Engineer: The target is the DNA/RNA-binding protein Alba-like domain-containing protein from Paramecium.

Target sequence: MDQKKKNPIDPKDKVFQLRGSAKPRTSYFVSKIFLKKFDEVEIHALGDAISGAVRCAETLQRQGLATIQKIETLTQQLENRQKVKIIVSLKVTPDGKRRINEEIKQ

Starting antibody Fv, numbered sequentially along each chain: VH: QVQLVQSGAEVKKPGASVKVSCKASGYTFTKYYIHWVRQAPGQGLEWMGYISAKSGKTNYHQNFKDRVTMTRDTSISTAYMELSRLRSDDTAVYYCARQLQLDDVDLPFDPWGQGTTVTVSS VL: DIVMSQSPSSLSASVGDRVTITCKSSQSLDEIFENLASLAWYQQKPGKSPKLLIYWGRIRASGVPDRFSGSGSGTDFTLTISSLQPEDFATYYCQQSSKGTTFGQGTKLEIK

Co-folded model of the target and the binder:
């Protein structure tokens, strides 16, 4: 029987890439939305934005909202230059999902 | 349950003023903007402006800034929009809508109030 | 103001059809992060207030069925209904929030 989930979630849906100018509060808020919607979030960052991604991920884990599942680094070719990239994968905790749902209310 | 409940329909004569209320429940009122959007019969949505529930600061679209006043009362979680010097083309349904107030994030409007019909007839 | 142009202005479709509605802005919309545009989609049924469907160009609001999806970036955005249901006959609006707030003129989706 060919039974698949209706409208499966595209893996890219839970991904966002920080910019170096992103404010910490904005990054935390977007991450909470993704954790609520997808139970996971995958944060990408290049160069100047890497420290912001690490800070956001560590804050989510410290507050018990999510656990860091994987941290990857790589070099990405952009036009004729290379930039260092980080990818941080997080999964919402059960308590984190309850707390985020209460905080955002709908 | 998060909701916005607006005051009832109004019939006004040209030159009068109307004040529509929007009562919020089920959430922390002071964390959000309240926007006002109107819709003339058979027409699209026209943004009028917003008020910060926290600070009371307003931002009005240029088309309305001479005639609109937006206020709020945080003690009863209610926002108000007053439109003065009414004319027949102000006949419309007026909606309030909530937007989370957050720096550098463009949040959508959710929820909307049920709408208030204002009819301006000579 | 940023002008938002929707197309088509109206269309007729049958239950089960795949429907695509487009929205084009007069200038590129801000992105919060990569692939998160300052654009939302609303559904409005006759006599009712608008209901949020999609925000940030592609994120479904709570309670919105999976058959609704949003895509696009820059100036070109699309709302897709993968399999039209009887309750989907309504008018659809896009909204930019990159510079002030502007709505598209609406797309009326009618039963064929």
């Amino acid at each position: 029987m060919d039974q698949k989930k209706k409208n499966p979630i595209d893996p890219k849906d839970k991904v966002f890439q920080l910019r170096g100018s992103a404010k910490p509060r904005t990054s935390y808020f977007v991450s909470k939305i993704f954790l609520k919607k997808f139970d996971e979030v995958e944060i990408h960052a290049l160069g100047d934005a890497i420290s912001g991604a690490v800070r956001c991920a560590e804050t989510l884990q410290r507050q018990g909202l999510a656990t860091i599942q994987k941290i990857e680094t790589l070099t990405q070719q952009l036009e004729n230059r290379q930039k260092v990239k980080i990818i941080v994968s997080l999964k919402v905790t059960p308590d984190g999902k309850r707390r985020i749902n209460e905080e955002i209310k709908q | 349950q998060v909701q916005l409940v607006q005051s009832g329909a109004e019939v006004k004569k040209p030159g009068a003023s109307v004040k529509v209320s929007c009562k919020a429940s089920g959430y922390t009122f002071t964390k959000y903007y309240i926007h006002w959007v109107r819709q003339a019969p058979g027409q699209g949505l026209e943004w009028m402006g917003y008020i910060s529930a926290k600070s009371g600061k307003t931002n009005y679209h240029q088309n309305f800034k001479d005639r609109v006043t937006m206020t709020r009362d945080t003690s009863i979680s209610t926002a108000y929009m007053e439109l003065s010097r009414l004319r027949s083309d102000d006949t419309a349904v007026y909606y309030c809508a909530r937007q989370l107030q957050l720096d550098d994030v463009d949040l959508p409007f959710d929820p909307w109030g049920q709408g208030t019909t204002v009819t301006v007839s000579s | 103001d940023i002008v938002m142009s929707q197309s088509p202005s109206s269309l007729s479709a049958s239950v089960g059809d795949r429907v695509t509605i487009t929205c084009k802005s007069s200038q590129s919309l801000d992105e919060i992060f990569e692939n998160l545009a300052s654009l939302a989609w609303y559904q409005q049924k006759p006599g009712k207030s608008p209901k949020l469907l999609i925000y940030w160009g592609r994120i479904r609001a709570s309670g919105v069925p999976d058959r609704f999806s949003g895509s696009g970036s820059g100036t070109d955005f699309t709302l897709t209904i993968s399999s039209l249901q009887p309750e989907d006959f309504a008018t659809y609006y896009c909204q930019q929030s990159s510079k002030g707030t502007t709505f598209g003129q609406g797309t009326k989706l009618e039963i064929k």

Analyst: Every structure and binding outcome discussed here is a computational prediction, not a measurement.

Engineer: Does the first mutation, VH L100E, hurt binding?

Analyst: No, predicted binding is essentially unchanged. VH Leu100 rests against the target's Phe29, and glutamate does too, perhaps through the nonpolar part of its side chain. The starting design remains the current lead.

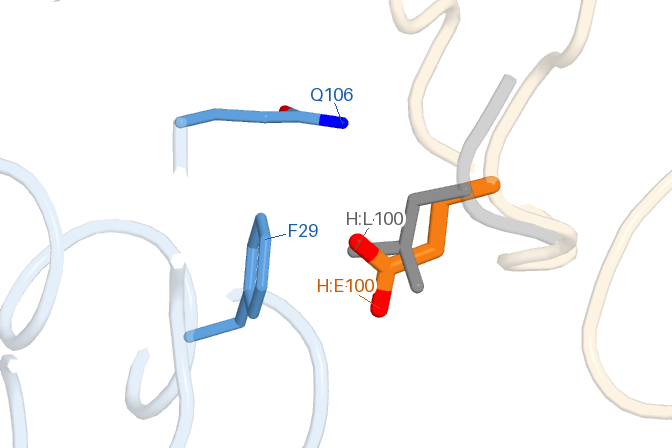
VH L100E, with the old side chain in gray, the new one in orange, and target Phe29 and Gln106 in blue. Only one of the repeated predictions is pictured each time, with dashes for its possible hydrogen bonds; the text goes by what most predictions agree on, which may be fewer bonds.

Engineer: How would you rate VL I32S?

Analyst: Beneficial, most likely. VL Ile32 has no lasting contact with the target, whereas serine forms a backbone-to-backbone hydrogen bond with target Arg19 and sits against Ala22. The smaller side chain may let this stretch of CDR-L1 approach closely enough to pair backbones. This becomes the current lead.

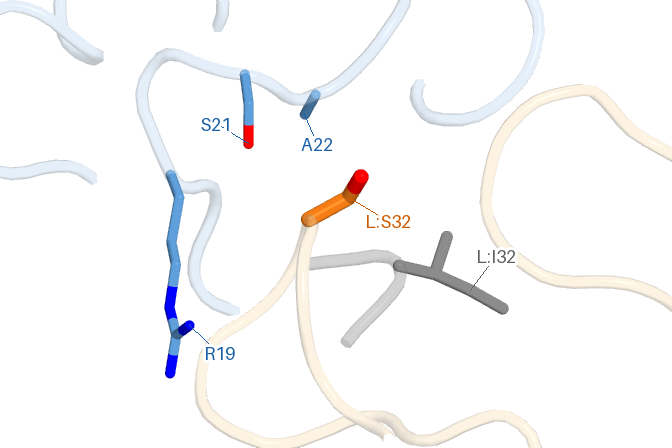
VL I32S near target Arg19, Ser21 and Ala22, with the old binder laid onto the new pose.

Engineer: What's the binding outcome of VL N35Q?

Analyst: A predicted reduction. VL Asn35, in CDR-L1, hydrogen bonds to the backbone of target Val15 and Gln17 and leans on Phe16. Glutamine only grazes them. It has the same amide group, but its extra methylene probably carries that group out of bonding position. Asparagine stays.

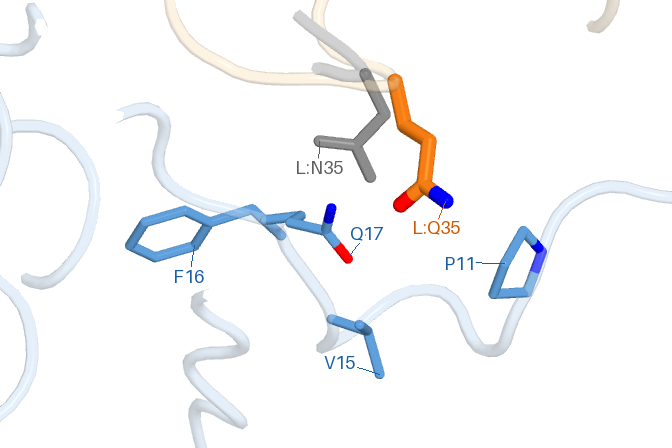
VL N35Q beside target Pro11, Val15, Phe16 and Gln17.

Engineer: Does VH L102H with VL I59L give stronger binding than the current lead?

Analyst: Yes, stronger binding is predicted. In CDR-H3, VH Leu102 touches target Thr26 and Phe29, and histidine keeps Phe29. In CDR-L2, VL Ile59 touches target Phe34 and Lys37, and leucine keeps Phe34. Nearby, VH Val105 gains packing against target Thr26 and Phe29. The mutated residues' own contacts don't explain the gain, and neither mutation can be credited alone. Both carry forward.

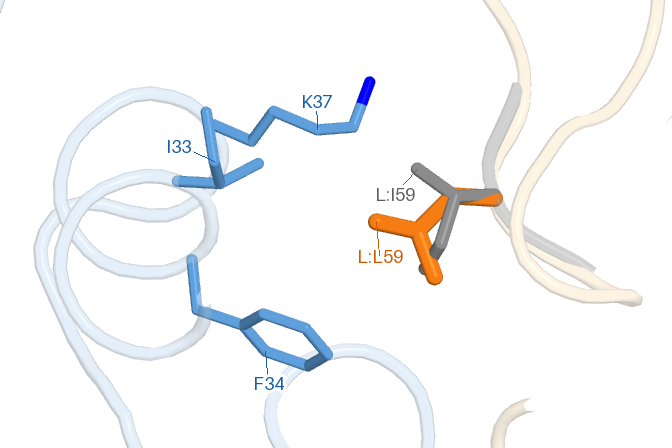
VL I59L beside target Ile33, Phe34 and Lys37.

Engineer: Does VL W56S hurt binding?

Analyst: Yes, it is predicted to hurt badly. VL Trp56, in CDR-L2, covers a hydrophobic patch formed by Phe29, Val30, Ile33 and Phe34 on a target helix. Serine holds no steady contact, presumably being too small and polar to replace the indole ring. Tryptophan stays.

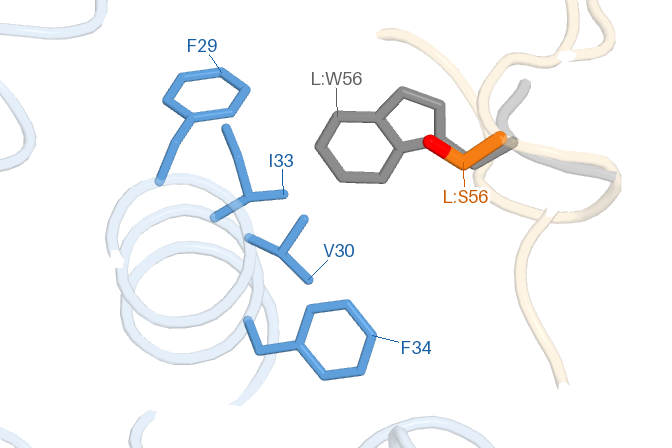
VL W56S facing target Phe29, Val30, Ile33 and Phe34.

Engineer: How do you rate VL E31T?

Analyst: Most likely beneficial. The backbone of VL Glu31 hydrogen bonds to target Ser21, and with threonine that bond goes to Arg19. VL Phe33 also picks up target Ala22, and VH Leu107 reaches target Ile33. In the resulting model, VL Asp30 and VL Glu34 form salt bridges with target Arg19, so another acid in this loop may be surplus. The current lead now includes VL Thr31.

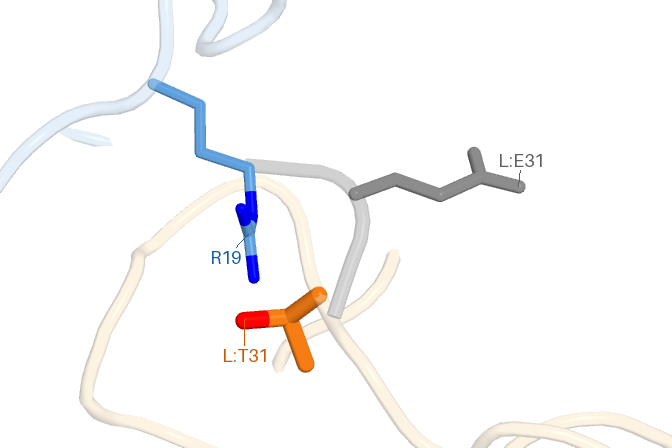
VL E31T next to target Arg19.

Engineer: What comes of pairing VH R98Q with VL S32K?

Analyst: A large reduction in predicted binding. VH Arg98, at the base of CDR-H3, hydrogen bonds to the backbone of target Lys105, while glutamine merely brushes Gln106. VL Lys32 keeps the serine's contacts. Losing hold of the target's tail could matter, as could placing a positive charge near its Arg19, but this round cannot separate the two. Neither is kept.

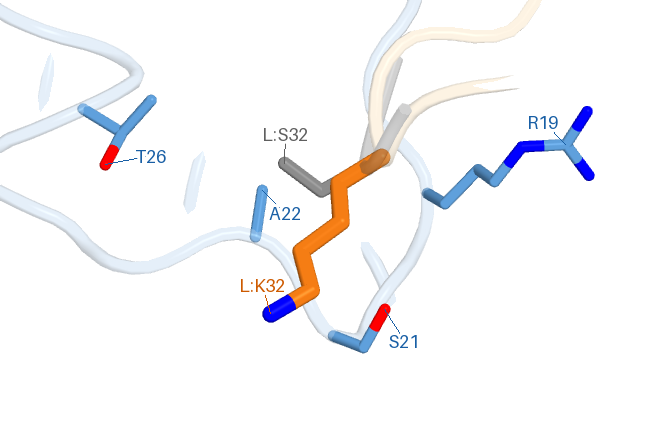
VL S32K among target Arg19, Ser21, Ala22 and Thr26.

Engineer: Do VL T31G and VL R60Q together bind more strongly than the current lead?

Analyst: No, modelled binding weakens. VL Gly31 preserves the backbone bond to target Arg19. In CDR-L2, VL Gln60 preserves the one to target Lys37 but lacks the arginine's salt bridge with target Asp13. Either that lost charge pair or a floppier loop with glycine could be responsible. Both are dropped.

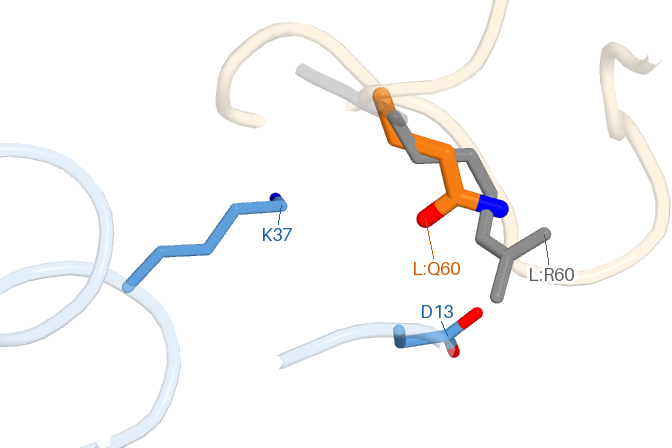
VL R60Q with target Asp13 and Lys37.

Engineer: Does VL T31K with VL E34Q hurt binding?

Analyst: Yes, the pair is expected to hurt. VL Lys31 loses the backbone bond to target Arg19. VL Gln34 still pairs with the backbone of target Gln17 but gives up the glutamate's salt bridge to Arg19. Both make CDR-L1 less negative beside that arginine, a plausible cost. The current lead stands.

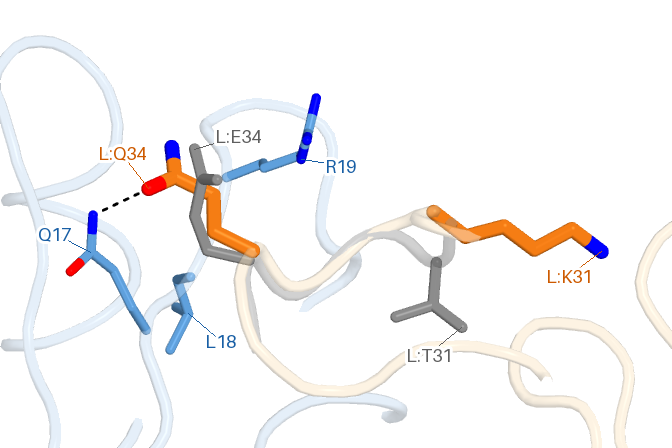
VL E34Q and VL T31K near target Gln17, Leu18 and Arg19.

Engineer: How would you rate VH L107F plus VL S38A?

Analyst: Harmful, most likely. At VH 107 in CDR-H3, phenylalanine meets target Phe29 and Ile33 as leucine does, and VL 38 has no stable target contact either way. However, VH Val105 and VL Trp56 lose touch with target Phe29. The larger ring may crowd them, though an indirect effect of the alanine is possible too. Neither goes forward.

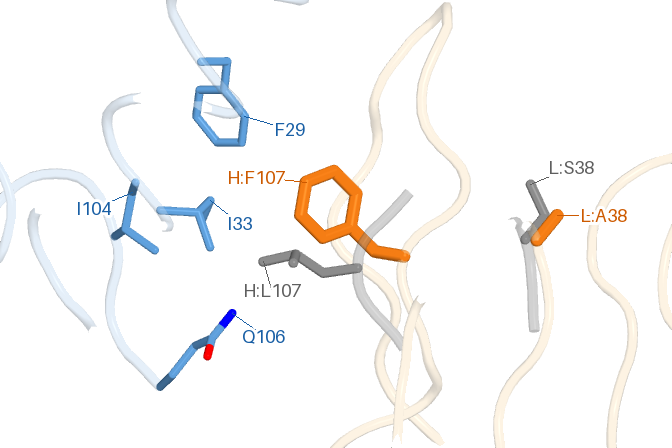
VH L107F and VL S38A with target Phe29, Ile33, Ile104 and Gln106.

Engineer: What's the binding outcome of VL F33V?

Analyst: No meaningful shift is predicted. VL Phe33 spreads from the target's strand at Phe16 and Gln17 across to its helix at Thr26, Ser27 and Val30. Valine retains only Phe16. The contacts don't explain why shedding so much packing costs so little. The current lead keeps phenylalanine.

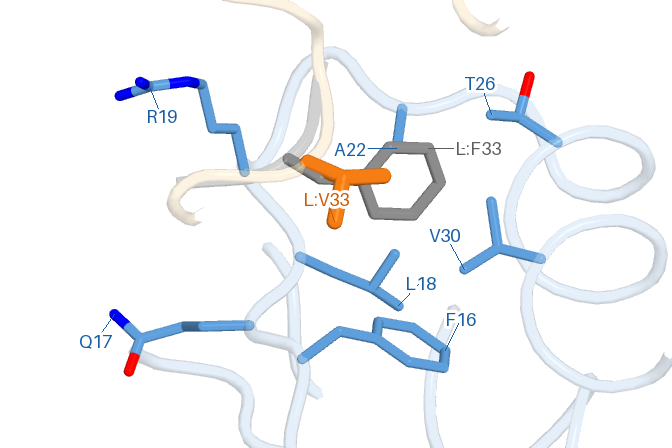
VL F33V amid target Phe16, Gln17, Leu18, Ala22, Thr26 and Val30.

Engineer: Does VL T31Y with VL A61W bring stronger binding?

Analyst: No, computed binding weakens. VL Tyr31 only skims target Arg19, without the threonine's backbone bond. VL Ala61 just reaches target Lys37, and tryptophan there finds no steady partner. Both add bulk without apparent benefit, although their shares of the loss are unknown. Both are set aside.

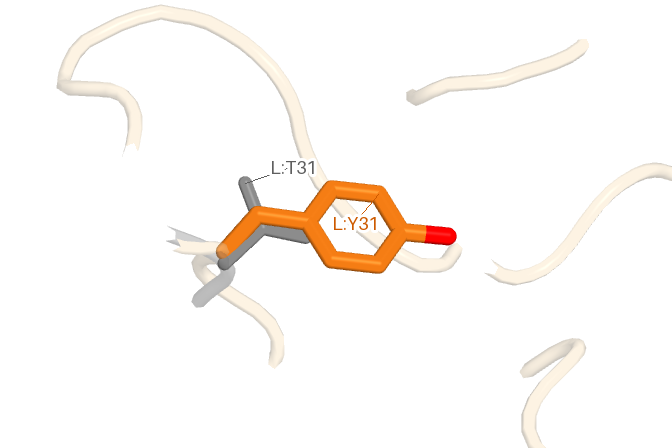
VL T31Y, with no target residue close enough to be drawn.

Engineer: Does combining VH L100I and VL L59I hurt?

Analyst: No, predicted binding stays about level. VH Ile100 lies against target Phe29 as leucine does. VL Ile59 keeps target Lys37 but loses Phe34. Both swaps conserve size and hydrophobicity, which may be why the pair is tolerated. The current lead is unchanged.

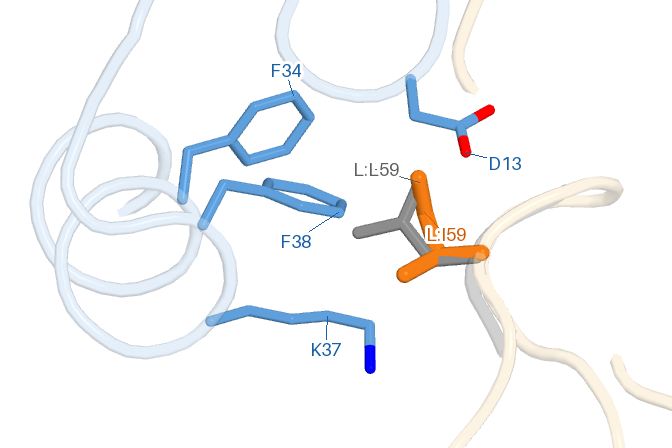
VL L59I near target Asp13, Phe34, Lys37 and Phe38.

Engineer: How do you rate VL D30R with VL F33M?

Analyst: Most likely harmful. VL Asp30 forms a salt bridge with target Arg19, and arginine turns that into a close meeting of positive charges. The backbone bond from VL Thr31 also disappears. VL Met33 keeps much of the phenylalanine's packing. Since that position tolerates valine, repulsion is the likelier cause, though it isn't isolated here. Neither is adopted.

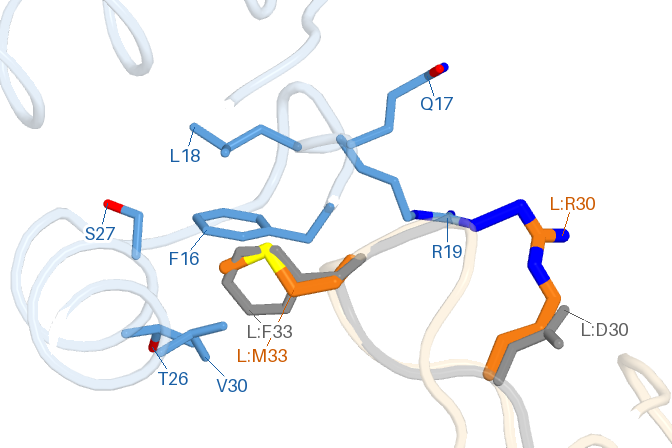
VL F33M and VL D30R with target Phe16, Leu18, Arg19, Thr26, Ser27 and Val30.

Engineer: What's the outcome of VH H102F together with VL F33L?

Analyst: No real shift in modelled binding. VH His102 contacts target Thr26 and Phe29 in the current lead, and phenylalanine adds Arg25. VL Leu33 covers less than the ring it replaces but holds target Phe16, Leu18 and Val30. Both sites may be tolerant, or the effects may cancel. The current lead stays.

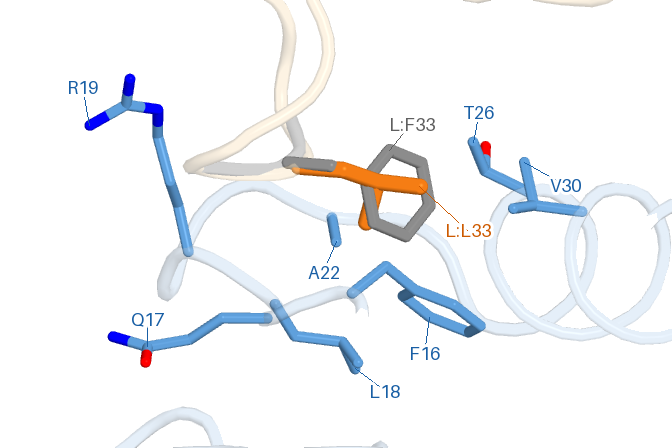
VL F33L among target Phe16, Gln17, Leu18, Ala22, Thr26 and Val30.

Engineer: Does VL S32N give stronger binding than the current lead?

Analyst: No, binding is predicted to weaken. Asparagine keeps the serine's contacts and even adds a hydrogen bond to target Ser21, so the local contacts don't account for it. CDR-H3 contacts shift, with VH Val105 leaving target Thr26 and VH Leu107 leaving target Ile33. A larger residue at VL 32 may alter how the target sits. Serine stays.

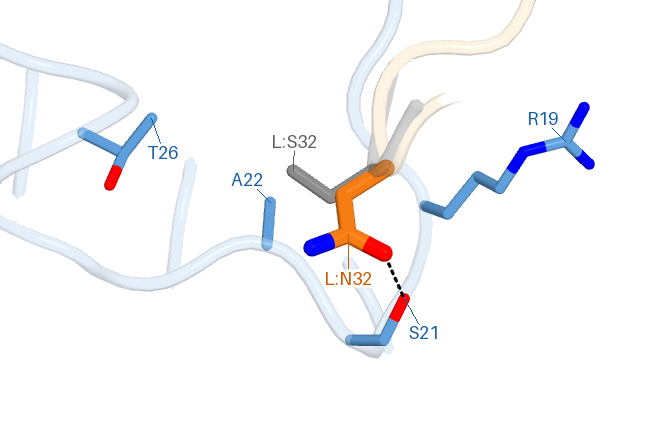
VL S32N beside target Arg19, Ser21, Ala22 and Thr26.

Engineer: Does VL T31S with VL W56Y hurt binding?

Analyst: Yes, the predicted loss is large. VL Ser31 retains the backbone bond to target Arg19. VL Tyr56 only grazes target Val30, where tryptophan spans the hydrophobic patch. Given the earlier result with serine at VL 56, losing the indole is the probable cause, although this round changes both positions. Neither is kept.

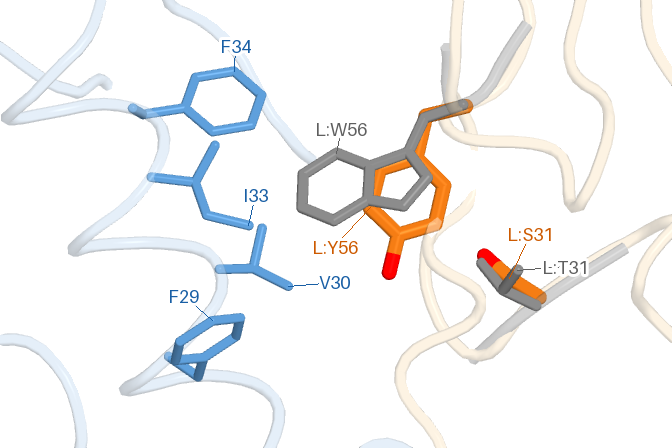
VL W56Y and VL T31S with target Phe29, Val30, Ile33 and Phe34.

Engineer: How would you rate VH V105L?

Analyst: Neutral, most likely. VH Val105, in CDR-H3, nestles against target Thr26, Phe29 and Val30, while leucine keeps only Thr26. New contacts elsewhere, including a hydrogen bond from VH Asp104 to target Thr26, may compensate. The current lead keeps valine.

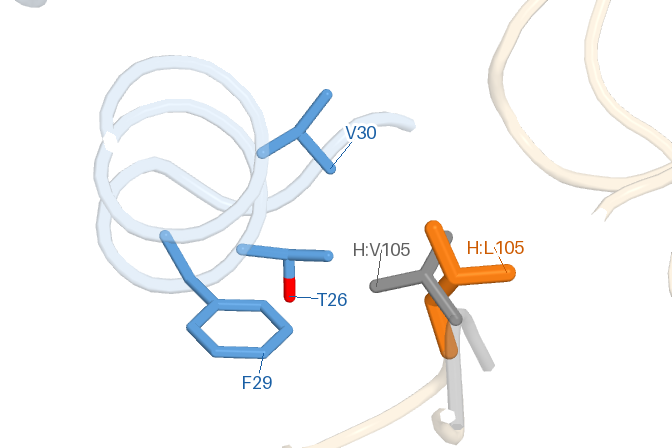
VH V105L beside target Thr26, Phe29 and Val30.

Engineer: Which design ranks best overall?

Analyst: The one carrying VH L102H with VL E31T, I32S and I59L. Its predicted binding is far better than the starting design's, and its interface is modelled with confidence.

Its sequence is: VH: QVQLVQSGAEVKKPGASVKVSCKASGYTFTKYYIHWVRQAPGQGLEWMGYISAKSGKTNYHQNFKDRVTMTRDTSISTAYMELSRLRSDDTAVYYCARQLQHDDVDLPFDPWGQGTTVTVSS VL: DIVMSQSPSSLSASVGDRVTITCKSSQSLDTSFENLASLAWYQQKPGKSPKLLIYWGRLRASGVPDRFSGSGSGTDFTLTISSLQPEDFATYYCQQSSKGTTFGQGTKLEIK

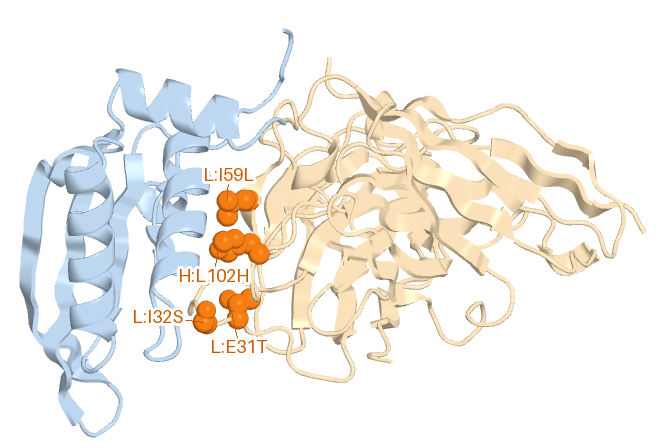
The whole final complex, with the target in pale blue, the binder in pale orange, and side chains that differ from the start as orange spheres.

Engineer: So what does this target want from a binder?

Analyst: The predictions favor hydrophobic cover for the target's helical face at Phe29, Val30, Ile33 and Phe34, above all from tryptophan at VL 56. VH Leu107 and VL Leu59 cover parts of the same patch, while VH 100, VH 105 and VL 33 accept some variation despite their contacts.

Along the target's strand and loop from Val15 to Ala22, they favor compact polar residues that allow hydrogen bonds involving the backbone: threonine at VL 31, serine at VL 32 and asparagine at VL 35. They also favor complementary charges, with VL Asp30 and VL Glu34 around target Arg19 and VL Arg60 at target Asp13, plus VH Arg98 on the target's tail. The evidence for those charged residues comes from paired mutations, so it is less certain.

They argue against shrinking VL Trp56, lengthening VL Ser32 or VL Asn35, and bringing positive charge near target Arg19. Adding aromatic bulk brings no predicted gain in the pairs that place phenylalanine, tyrosine or tryptophan at new positions.